# Side-chain substitutions in a minibinder against a Mut7-C RNAse domain protein

The target, a Mut7-C RNAse domain-containing protein from Methanomicrobiales, has the sequence: MTHEPRFLVDRMLGPLTRYLRLLGYDTGSADSLPPGNPKEDTNLLQWAEREERILLTRDRELAGRAGGRGFYIGEKEILDQLAFLKERGLIDLSVRLIRCSICNSLLEDAPEEEIRGADYAPTGERGPTFRWCPSCRRLYWMGSHTDDIIGRIDTLNQRSE

The starting minibinder has the sequence: QKKYEFILSNGDILDVEVTELFGLKIFEITIKKKDSEKEIYILFLSPYLKDIDDFIEQFEKNKGVTATEIKKQ

The site centres on target strand Arg137–Met142, which pairs with the binder's fourth strand. Around it lie the target's Ala118–Pro122 loop, a helix bearing Arg18 and Tyr19, and a hydrophobic surface including Leu93 and Val95. All structures and outcomes here are model predictions, untested by experiment.

Each mutant derives from, and is compared with, the template, meaning the best design so far. Substitutions always belong to the binder. Residues numbered above 73 belong to the target, and lower-numbered target residues are labelled as such.

## The paired strands and their neighbours

The first mutant combines p.Gly23Ser, p.Leu24Arg, p.Tyr41Ile and p.Tyr48Val. The original residues contact Arg152, Ile149, Arg138 and Asp148, respectively. The set is predicted to be tolerated, and the template stands. In a shifted pose, Ile41 rests on Tyr140 and adds backbone pairing with Trp141, perhaps offsetting the hydrogen bonds lost at positions 23 and 48.

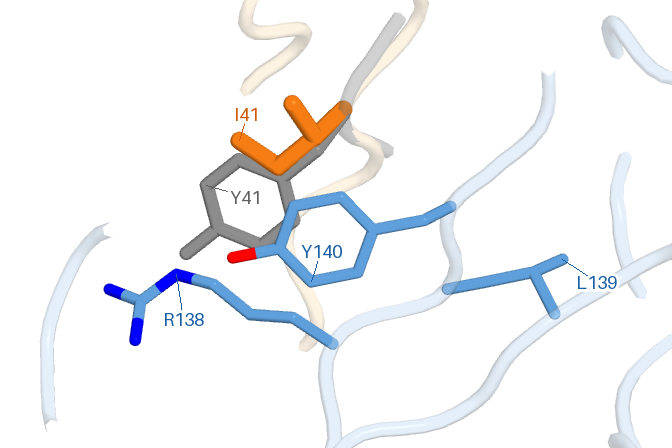
p.Tyr41Ile beside target Arg138, Leu139 and Tyr140, with the old binder overlaid on the new pose (old side chain gray, new orange, target residues blue). Throughout, dashed lines are the polar contacts of just the one model drawn; the discussion ignores those that don't recur across predictions.

With p.Asp12Tyr, p.Ile26Met, p.Leu45Tyr and p.Lys63Trp, three aromatic rings enter together. Asp12 and Lys63 contact Tyr120, Ile26 meets target Tyr19, and Leu45 lies against Val95 and Met142. This mutant is predicted to bind worse. No reliable pose emerges, so crowding is only a possible explanation.

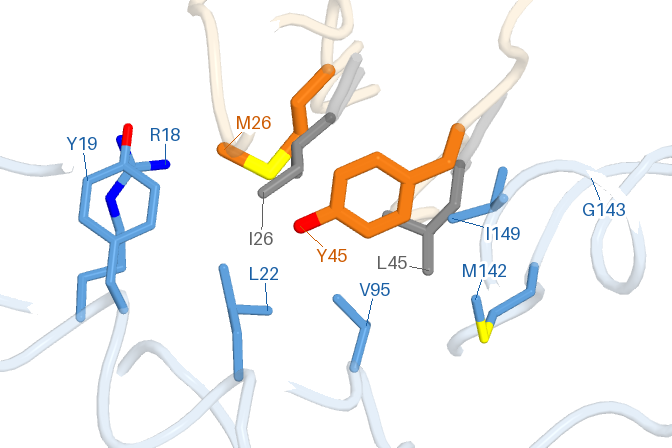
p.Leu45Tyr and p.Ile26Met with target Tyr19, Val95 and Met142.

The pair p.Ile40Lys and p.Lys63Tyr replaces an isoleucine that grazes Asp119 and Tyr120 and a lysine that hydrogen-bonds to the Asp119 backbone. The modelled interface deteriorates. With the binder's placement uncertain, neither substitution can be singled out.

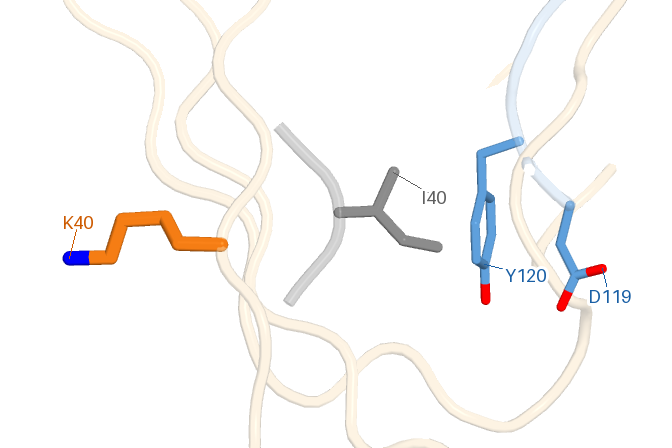
p.Ile40Lys near target Asp119 and Tyr120, overlaid on the earlier pose.

Next come p.Phe22Leu, p.Leu24Met, p.Tyr41Lys and p.Ile42Tyr. Phe22 covers a leucine cluster including Leu79 and Leu93, Leu24 meets Ile149, Tyr41 meets Arg138, and Ile42 touches only Trp141. The combination is predicted to be highly advantageous and becomes the template.

The pose shifts, leaving the binder's Leu22 on Leu93, Met24 on Thr146 and Lys41 on Arg138, which gains a salt bridge from Glu28. Tyr42 contacts Asp119–Ala121, Leu139 and Trp141 and hydrogen-bonds to the Asp119 backbone. A ring tipped with a hydroxyl plausibly suits this partly polar space between loop and strand, although its contribution is not isolated.

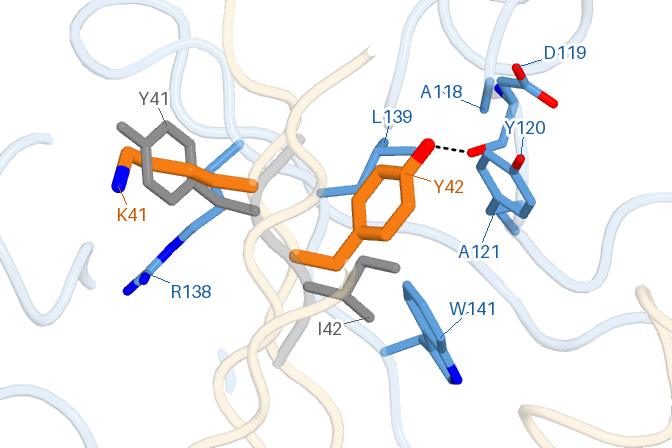
p.Ile42Tyr and p.Tyr41Lys with target Asp119, Tyr120, Arg138 and Trp141.

The substitutions p.Thr19Asp, p.Met24Asn, p.Phe44Met and p.Leu45Met follow. Thr19 now only brushes target Arg18 and Tyr19, while the other three rest on Thr146, Trp141 and Met142, respectively. Predicted binding is better, and all four are carried forward. Asp19 forms a salt bridge with target Arg18 and a hydrogen bond with target Tyr19. Asn24 makes little contact, but Met44 adds Gly143 and Met45 adds Val95. Charge pairing and flexible hydrophobic packing may both contribute.

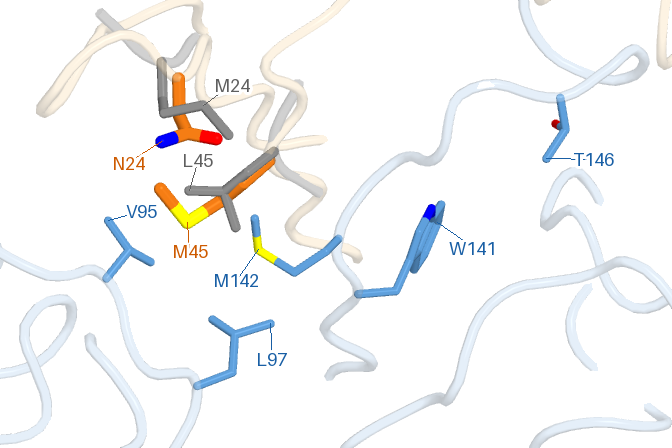
p.Leu45Met and p.Met24Asn with target Val95, Met142 and Thr146.

Another mutant carries p.Asn10Gln, p.Ile26Met, p.Lys41Glu and p.Leu43Arg. Asn10 hydrogen-bonds to Tyr120, Ile26 skims the target helix, and Lys41 and Leu43 pair with the target strand, contacting Arg138 and, for Leu43, Tyr140. It is predicted to bind much worse and has no dependable pose. Placing arginine on a largely nonpolar patch near Arg138 may be costly.

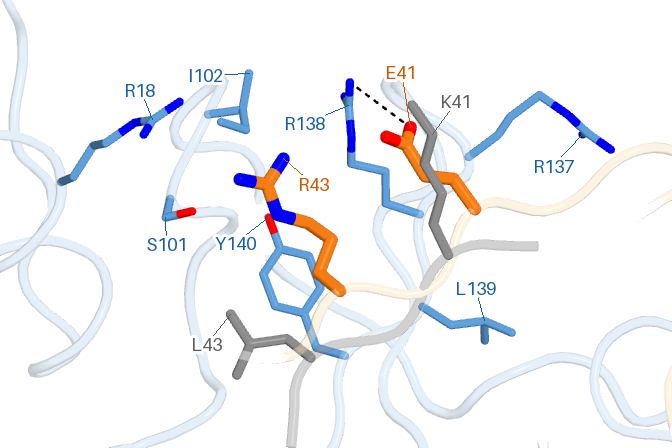
p.Leu43Arg and p.Lys41Glu with target Arg138, Leu139 and Tyr140.

## The Tyr120 loop and the hydrophobic flank

In the mutant bearing p.Leu8Gln, p.Leu22Tyr, p.Glu28Asp and p.Leu49Phe, the outgoing residues respectively contact Tyr120, contact Leu93, bridge target Arg18 and Arg138, and graze Ile149. The modelled interface deteriorates sharply. Yet Gln8 still meets Tyr120, Asp28 keeps both salt bridges, Tyr22 adds Leu79 and Leu82, and Phe49 reaches Gly143 and Ser144. Although Tyr48 loses its hold on Ser144 and His145, the contacts do not readily explain so large a decline.

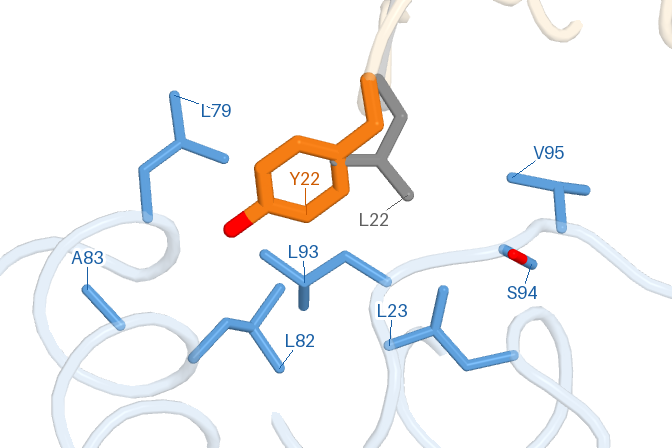
p.Leu22Tyr with target Leu79, Leu82 and Leu93.

The pair p.Asn24Leu and p.Lys63Tyr alters an asparagine in marginal contact with Val95 and Met142 and a lysine lying against Tyr120. The modelled interface improves, giving a new template. Leu24 settles onto both nonpolar residues, while Tyr63 packs against Tyr120 and Ala121 and hydrogen-bonds to their backbone. Each appears to match its surroundings. Tyr63 fared poorly alongside Lys40 in the starting design, so its value probably depends on context.

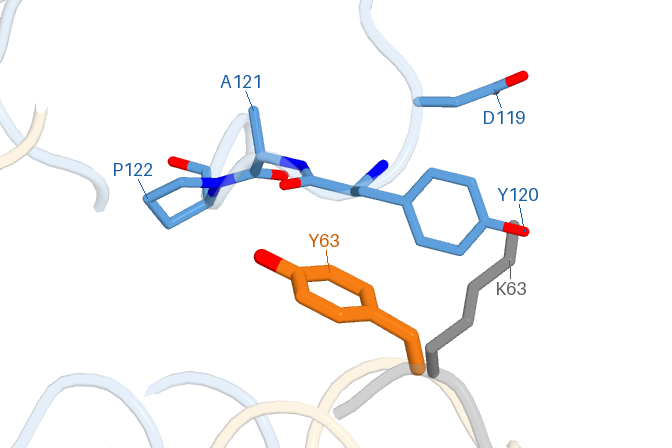
p.Lys63Tyr with target Asp119, Tyr120, Ala121 and Pro122.

Leu21 nestles among target Tyr19, Leu22, Leu23 and Val95, whereas Ile29 scarcely reaches Arg138. Together, p.Leu21Glu and p.Ile29Leu are predicted to be severely damaging. Glu21 leaves that cluster for Ile78, and Leu29 has no persistent contact. The likeliest reason is that a carboxylate cannot replace leucine in hydrophobic surroundings.

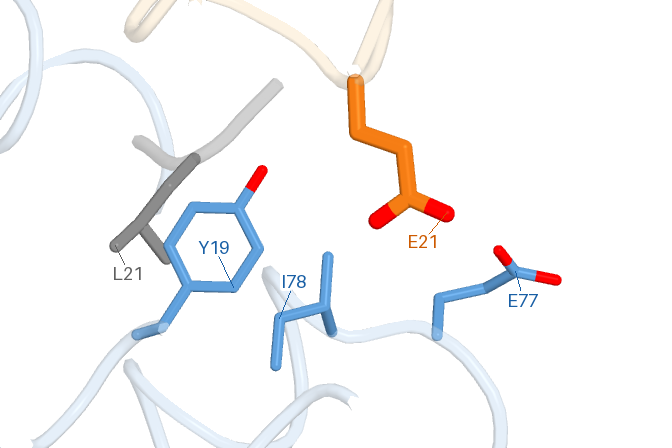
p.Leu21Glu with target Tyr19, Glu77 and Ile78, the old binder overlaid on the new pose.

Both p.Asp12Ile and p.Ile31Trp affect partners of Tyr120: Asp12 hydrogen-bonds to it and Ile31 packs against it. Predicted binding is far worse, and no trustworthy pose results. Removing a hydrogen-bond acceptor while adding a bulky ring could disrupt the fit around this tyrosine.

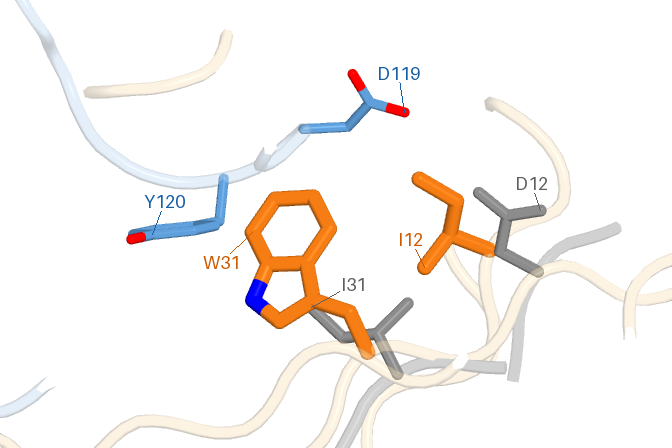
p.Ile31Trp and p.Asp12Ile with target Asp119 and Tyr120.

A further mutant combines p.Leu22His, p.Ile31Asn, p.Lys61Leu and p.Tyr63Trp. The binder's Leu22 meets Leu93, Ile31 and Tyr63 meet Tyr120, and Lys61 has no stable partner. These changes are predicted to be strongly damaging. His22 and Asn31 keep their partners but are more polar, and Leu61 stays unengaged. Trp63 reaches Pro122 but lacks the backbone hydrogen bonds, suggesting that ring size cannot compensate for a missing hydroxyl.

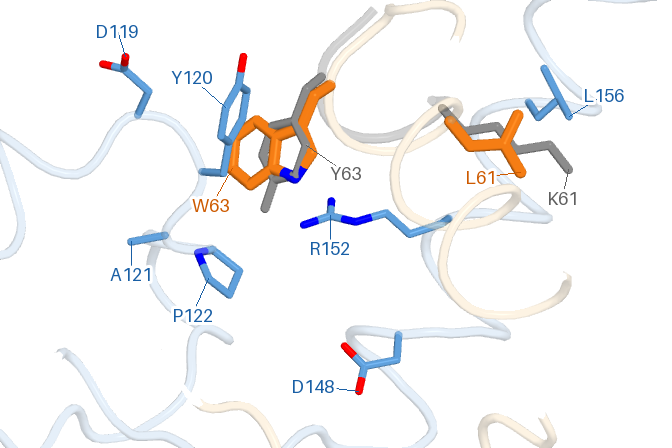
p.Tyr63Trp and p.Lys61Leu with target Tyr120, Ala121, Pro122 and Arg152.

## The central sheet and its margins

The substitutions p.Glu20Arg, p.Lys41Arg, p.Met45Leu and p.Tyr48Leu replace a faint contact with target Tyr19 and packing against Arg138, Val95/Met142 and Ser144/His145, respectively. The mutant is predicted to bind far worse. It cannot be placed with confidence, though added positive charge facing an arginine-rich site may contribute.

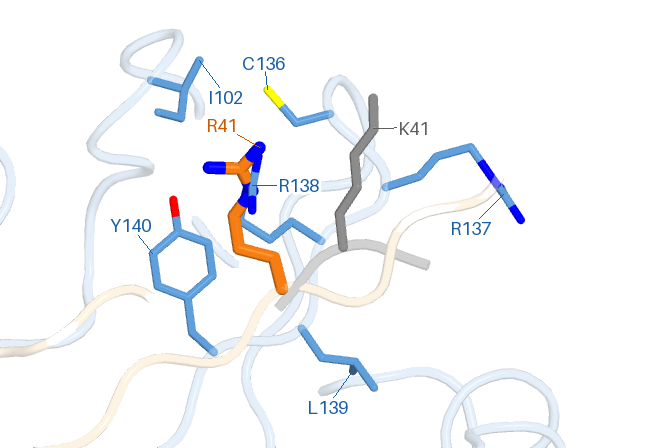
p.Lys41Arg near target Arg137, Arg138 and Leu139, overlaid on the earlier pose.

Two side chains shrink with p.Asp19Ser and p.Tyr42Val. Asp19 hydrogen-bonds to target Tyr19, and Tyr42 spans the target's loop and strand. The modelled interface deteriorates markedly. Ser19 hardly reaches the helix, Val42 retains only Trp141, and Glu28 loses its salt bridge to Arg138. Both replacements appear too short to maintain the original interactions.

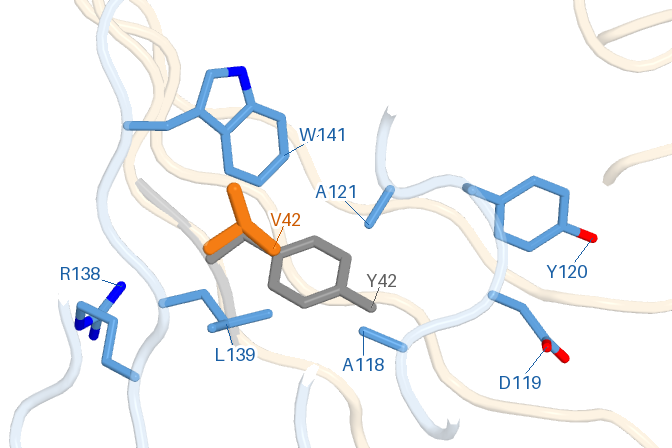
p.Tyr42Val with target Asp119, Tyr120, Leu139 and Trp141.

In the set p.Leu8Ala, p.Asp19Glu, p.Met45Leu and p.Tyr48Lys, the template residues contact Tyr120, target Tyr19, Val95/Met142 and Ser144/His145, in that order. Much weaker binding is predicted. Glu19 keeps the hydrogen bond and forms a salt bridge with target Arg18, but Ala8 loses Tyr120, Leu45 loses Val95 and Lys48 loses Ser144. The diminished packing probably outweighs the added charge pair.

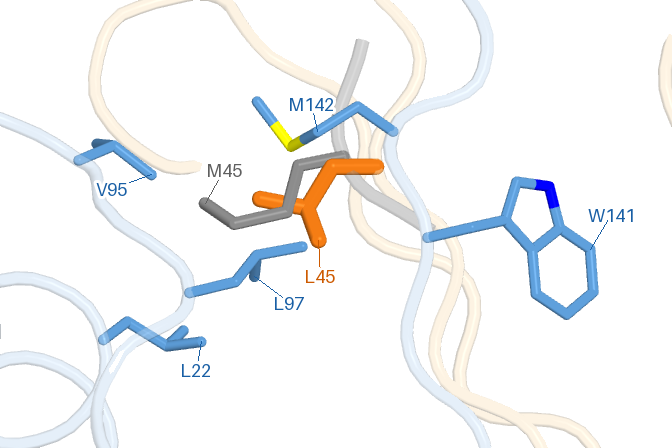
p.Met45Leu with target Val95, Leu97 and Met142.

The next mutant carries p.Asn10Ile, p.Leu22Phe, p.Leu43Ile and p.Tyr63Ala. Asn10 and Tyr63 hydrogen-bond to Tyr120, the binder's Leu22 touches Leu93, and Leu43 lies on Tyr140. The combination is predicted to be very damaging. In a shifted pose, Ile43 preserves strand pairing and Phe22 extends its contacts, but Ile10 and Ala63 disengage. A weakened grip on the Tyr120 loop is a plausible cause.

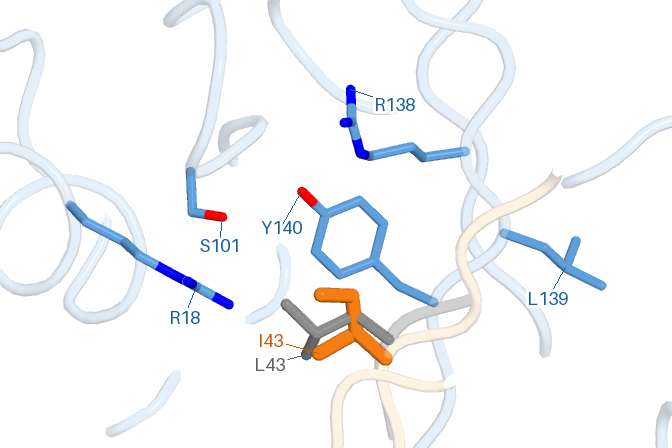
p.Leu43Ile with target Arg138, Leu139 and Tyr140.

With p.Asn10Asp, p.Ile40Tyr, p.Leu43Gln and p.Phe59Leu, the changes involve two Tyr120 partners (Asn10 and Phe59), a slight Asp119 contact (Ile40) and the Tyr140 contact (Leu43). This mutant is predicted to bind worse. Those contacts persist, and Tyr40 packs against Ala118 and Asp119. However, Asp12 now approaches the like-charged Asp119, and polar Gln43 may suit Tyr140 less well than leucine.

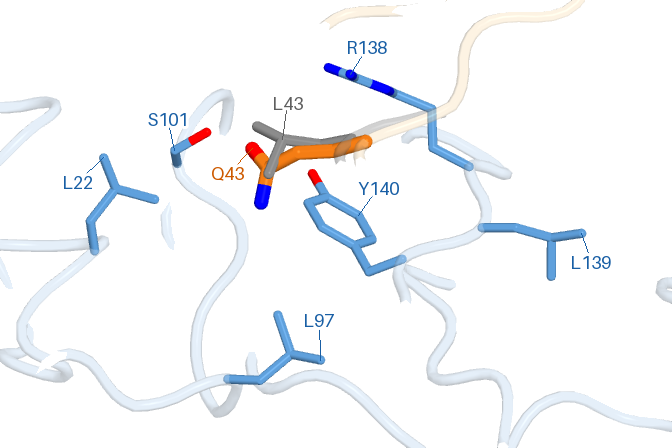
p.Leu43Gln with target Arg138, Leu139 and Tyr140.

Three tryptophans and a valine enter through p.Leu8Trp, p.Leu21Val, p.Met45Trp and p.Lys61Trp. Leu8 contacts Tyr120, Leu21 and Met45 share Val95, and Lys61 has no lasting target contact. The modelled interface deteriorates greatly, leaving no credible pose. The rings at positions 8 and 45 may overfill their sites, while valine may underfill its own.

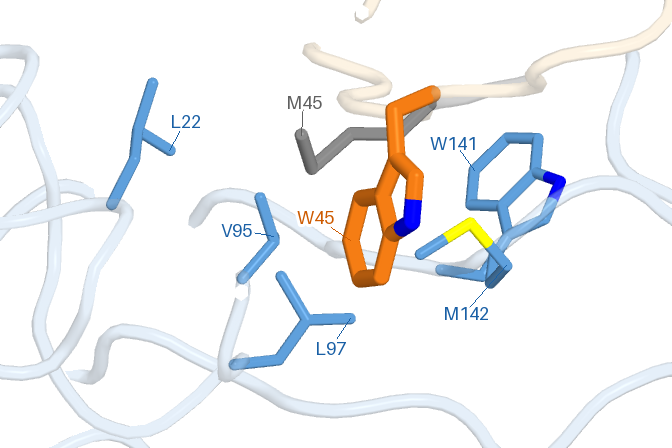
p.Met45Trp near target Val95, Leu97 and Met142, overlaid on the earlier pose.

The substitutions p.Asn10Asp, p.Glu20Gln, p.Tyr48Gln and p.Phe59Trp again alter two Tyr120 partners, along with Glu20, which skims target Tyr19, and Tyr48, which rests on Ser144 and His145. Predicted binding is essentially unchanged, and the template is retained. Asp10 keeps the hydrogen bond, Trp59 keeps the packing, and both glutamines make only light contact. Preserving the chemistry around Tyr120 seems to matter more than a ring at position 48.

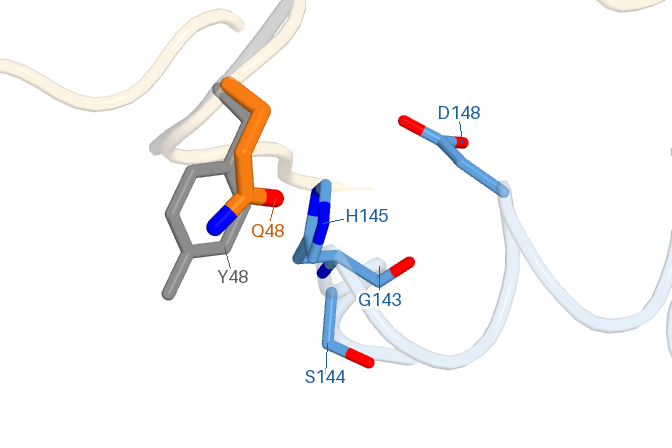
p.Tyr48Gln with target Ser144, His145 and Asp148.

The mutant with p.Asn10Gln, p.Asp19Asn, p.Leu43Met and p.Met45Val alters the hydrogen-bond partners of Tyr120 and target Tyr19, plus the strand residues covering Tyr140 and Val95/Met142. It is predicted to bind much worse, with no reliable pose. The cause is unresolved, although valine may be too short to cover both Val95 and Met142.

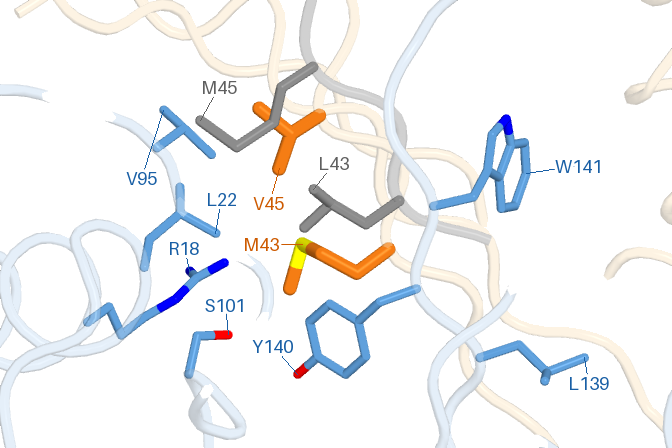
p.Met45Val and p.Leu43Met with target Val95, Tyr140 and Trp141.

## The interface as a whole

The best design is the template established by p.Asn24Leu and p.Lys63Tyr. It is predicted to bind far better than the starting design, with a confidently modelled interface. It also retains p.Thr19Asp, p.Phe22Leu, p.Tyr41Lys, p.Ile42Tyr, p.Phe44Met and p.Leu45Met.

Its sequence is: QKKYEFILSNGDILDVEVDELLGLKIFEITIKKKDSEKEIKYLMMSPYLKDIDDFIEQFEKNYGVTATEIKKQ

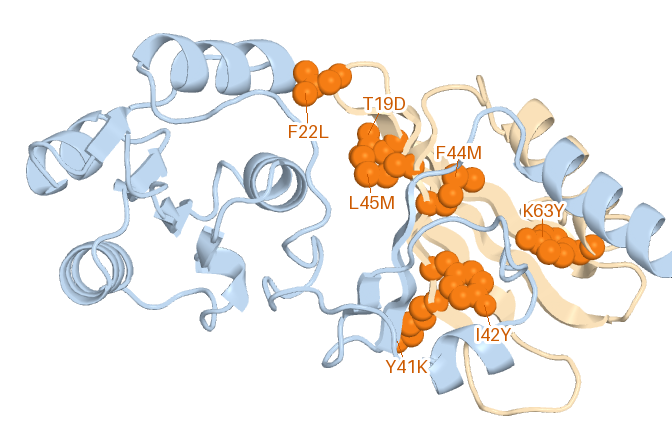
The final complex, with the target pale blue, the binder pale orange and side chains that differ from the start as orange spheres.

Because substitutions were made in groups, individual preferences remain inferences. The predictions favor backbone pairing of binder residues 41–45 with target Leu139, Trp141 and Gly143, with leucine at position 43 and flexible methionines at 44 and 45. At the Tyr120 loop, they favor tyrosines at 42 and 63 that both pack and hydrogen-bond to the backbone, supported by hydrophobic residues at 8, 31 and 59 and short hydrogen-bonding residues at 10 and 12. Leucines at 21, 22 and 24 suit the surface around Leu93, Val95 and Met142, while acidic residues at 19 and 28 complement target Tyr19, Arg18 and Arg138.

The predictions disfavor charged or polar replacements at 21 and 43, truncation of either tyrosine, loss of the hydrogen bonds to Tyr120, and bulky rings at 31 or 45. Positions 20 and 48 appear more permissive, accepting glutamine.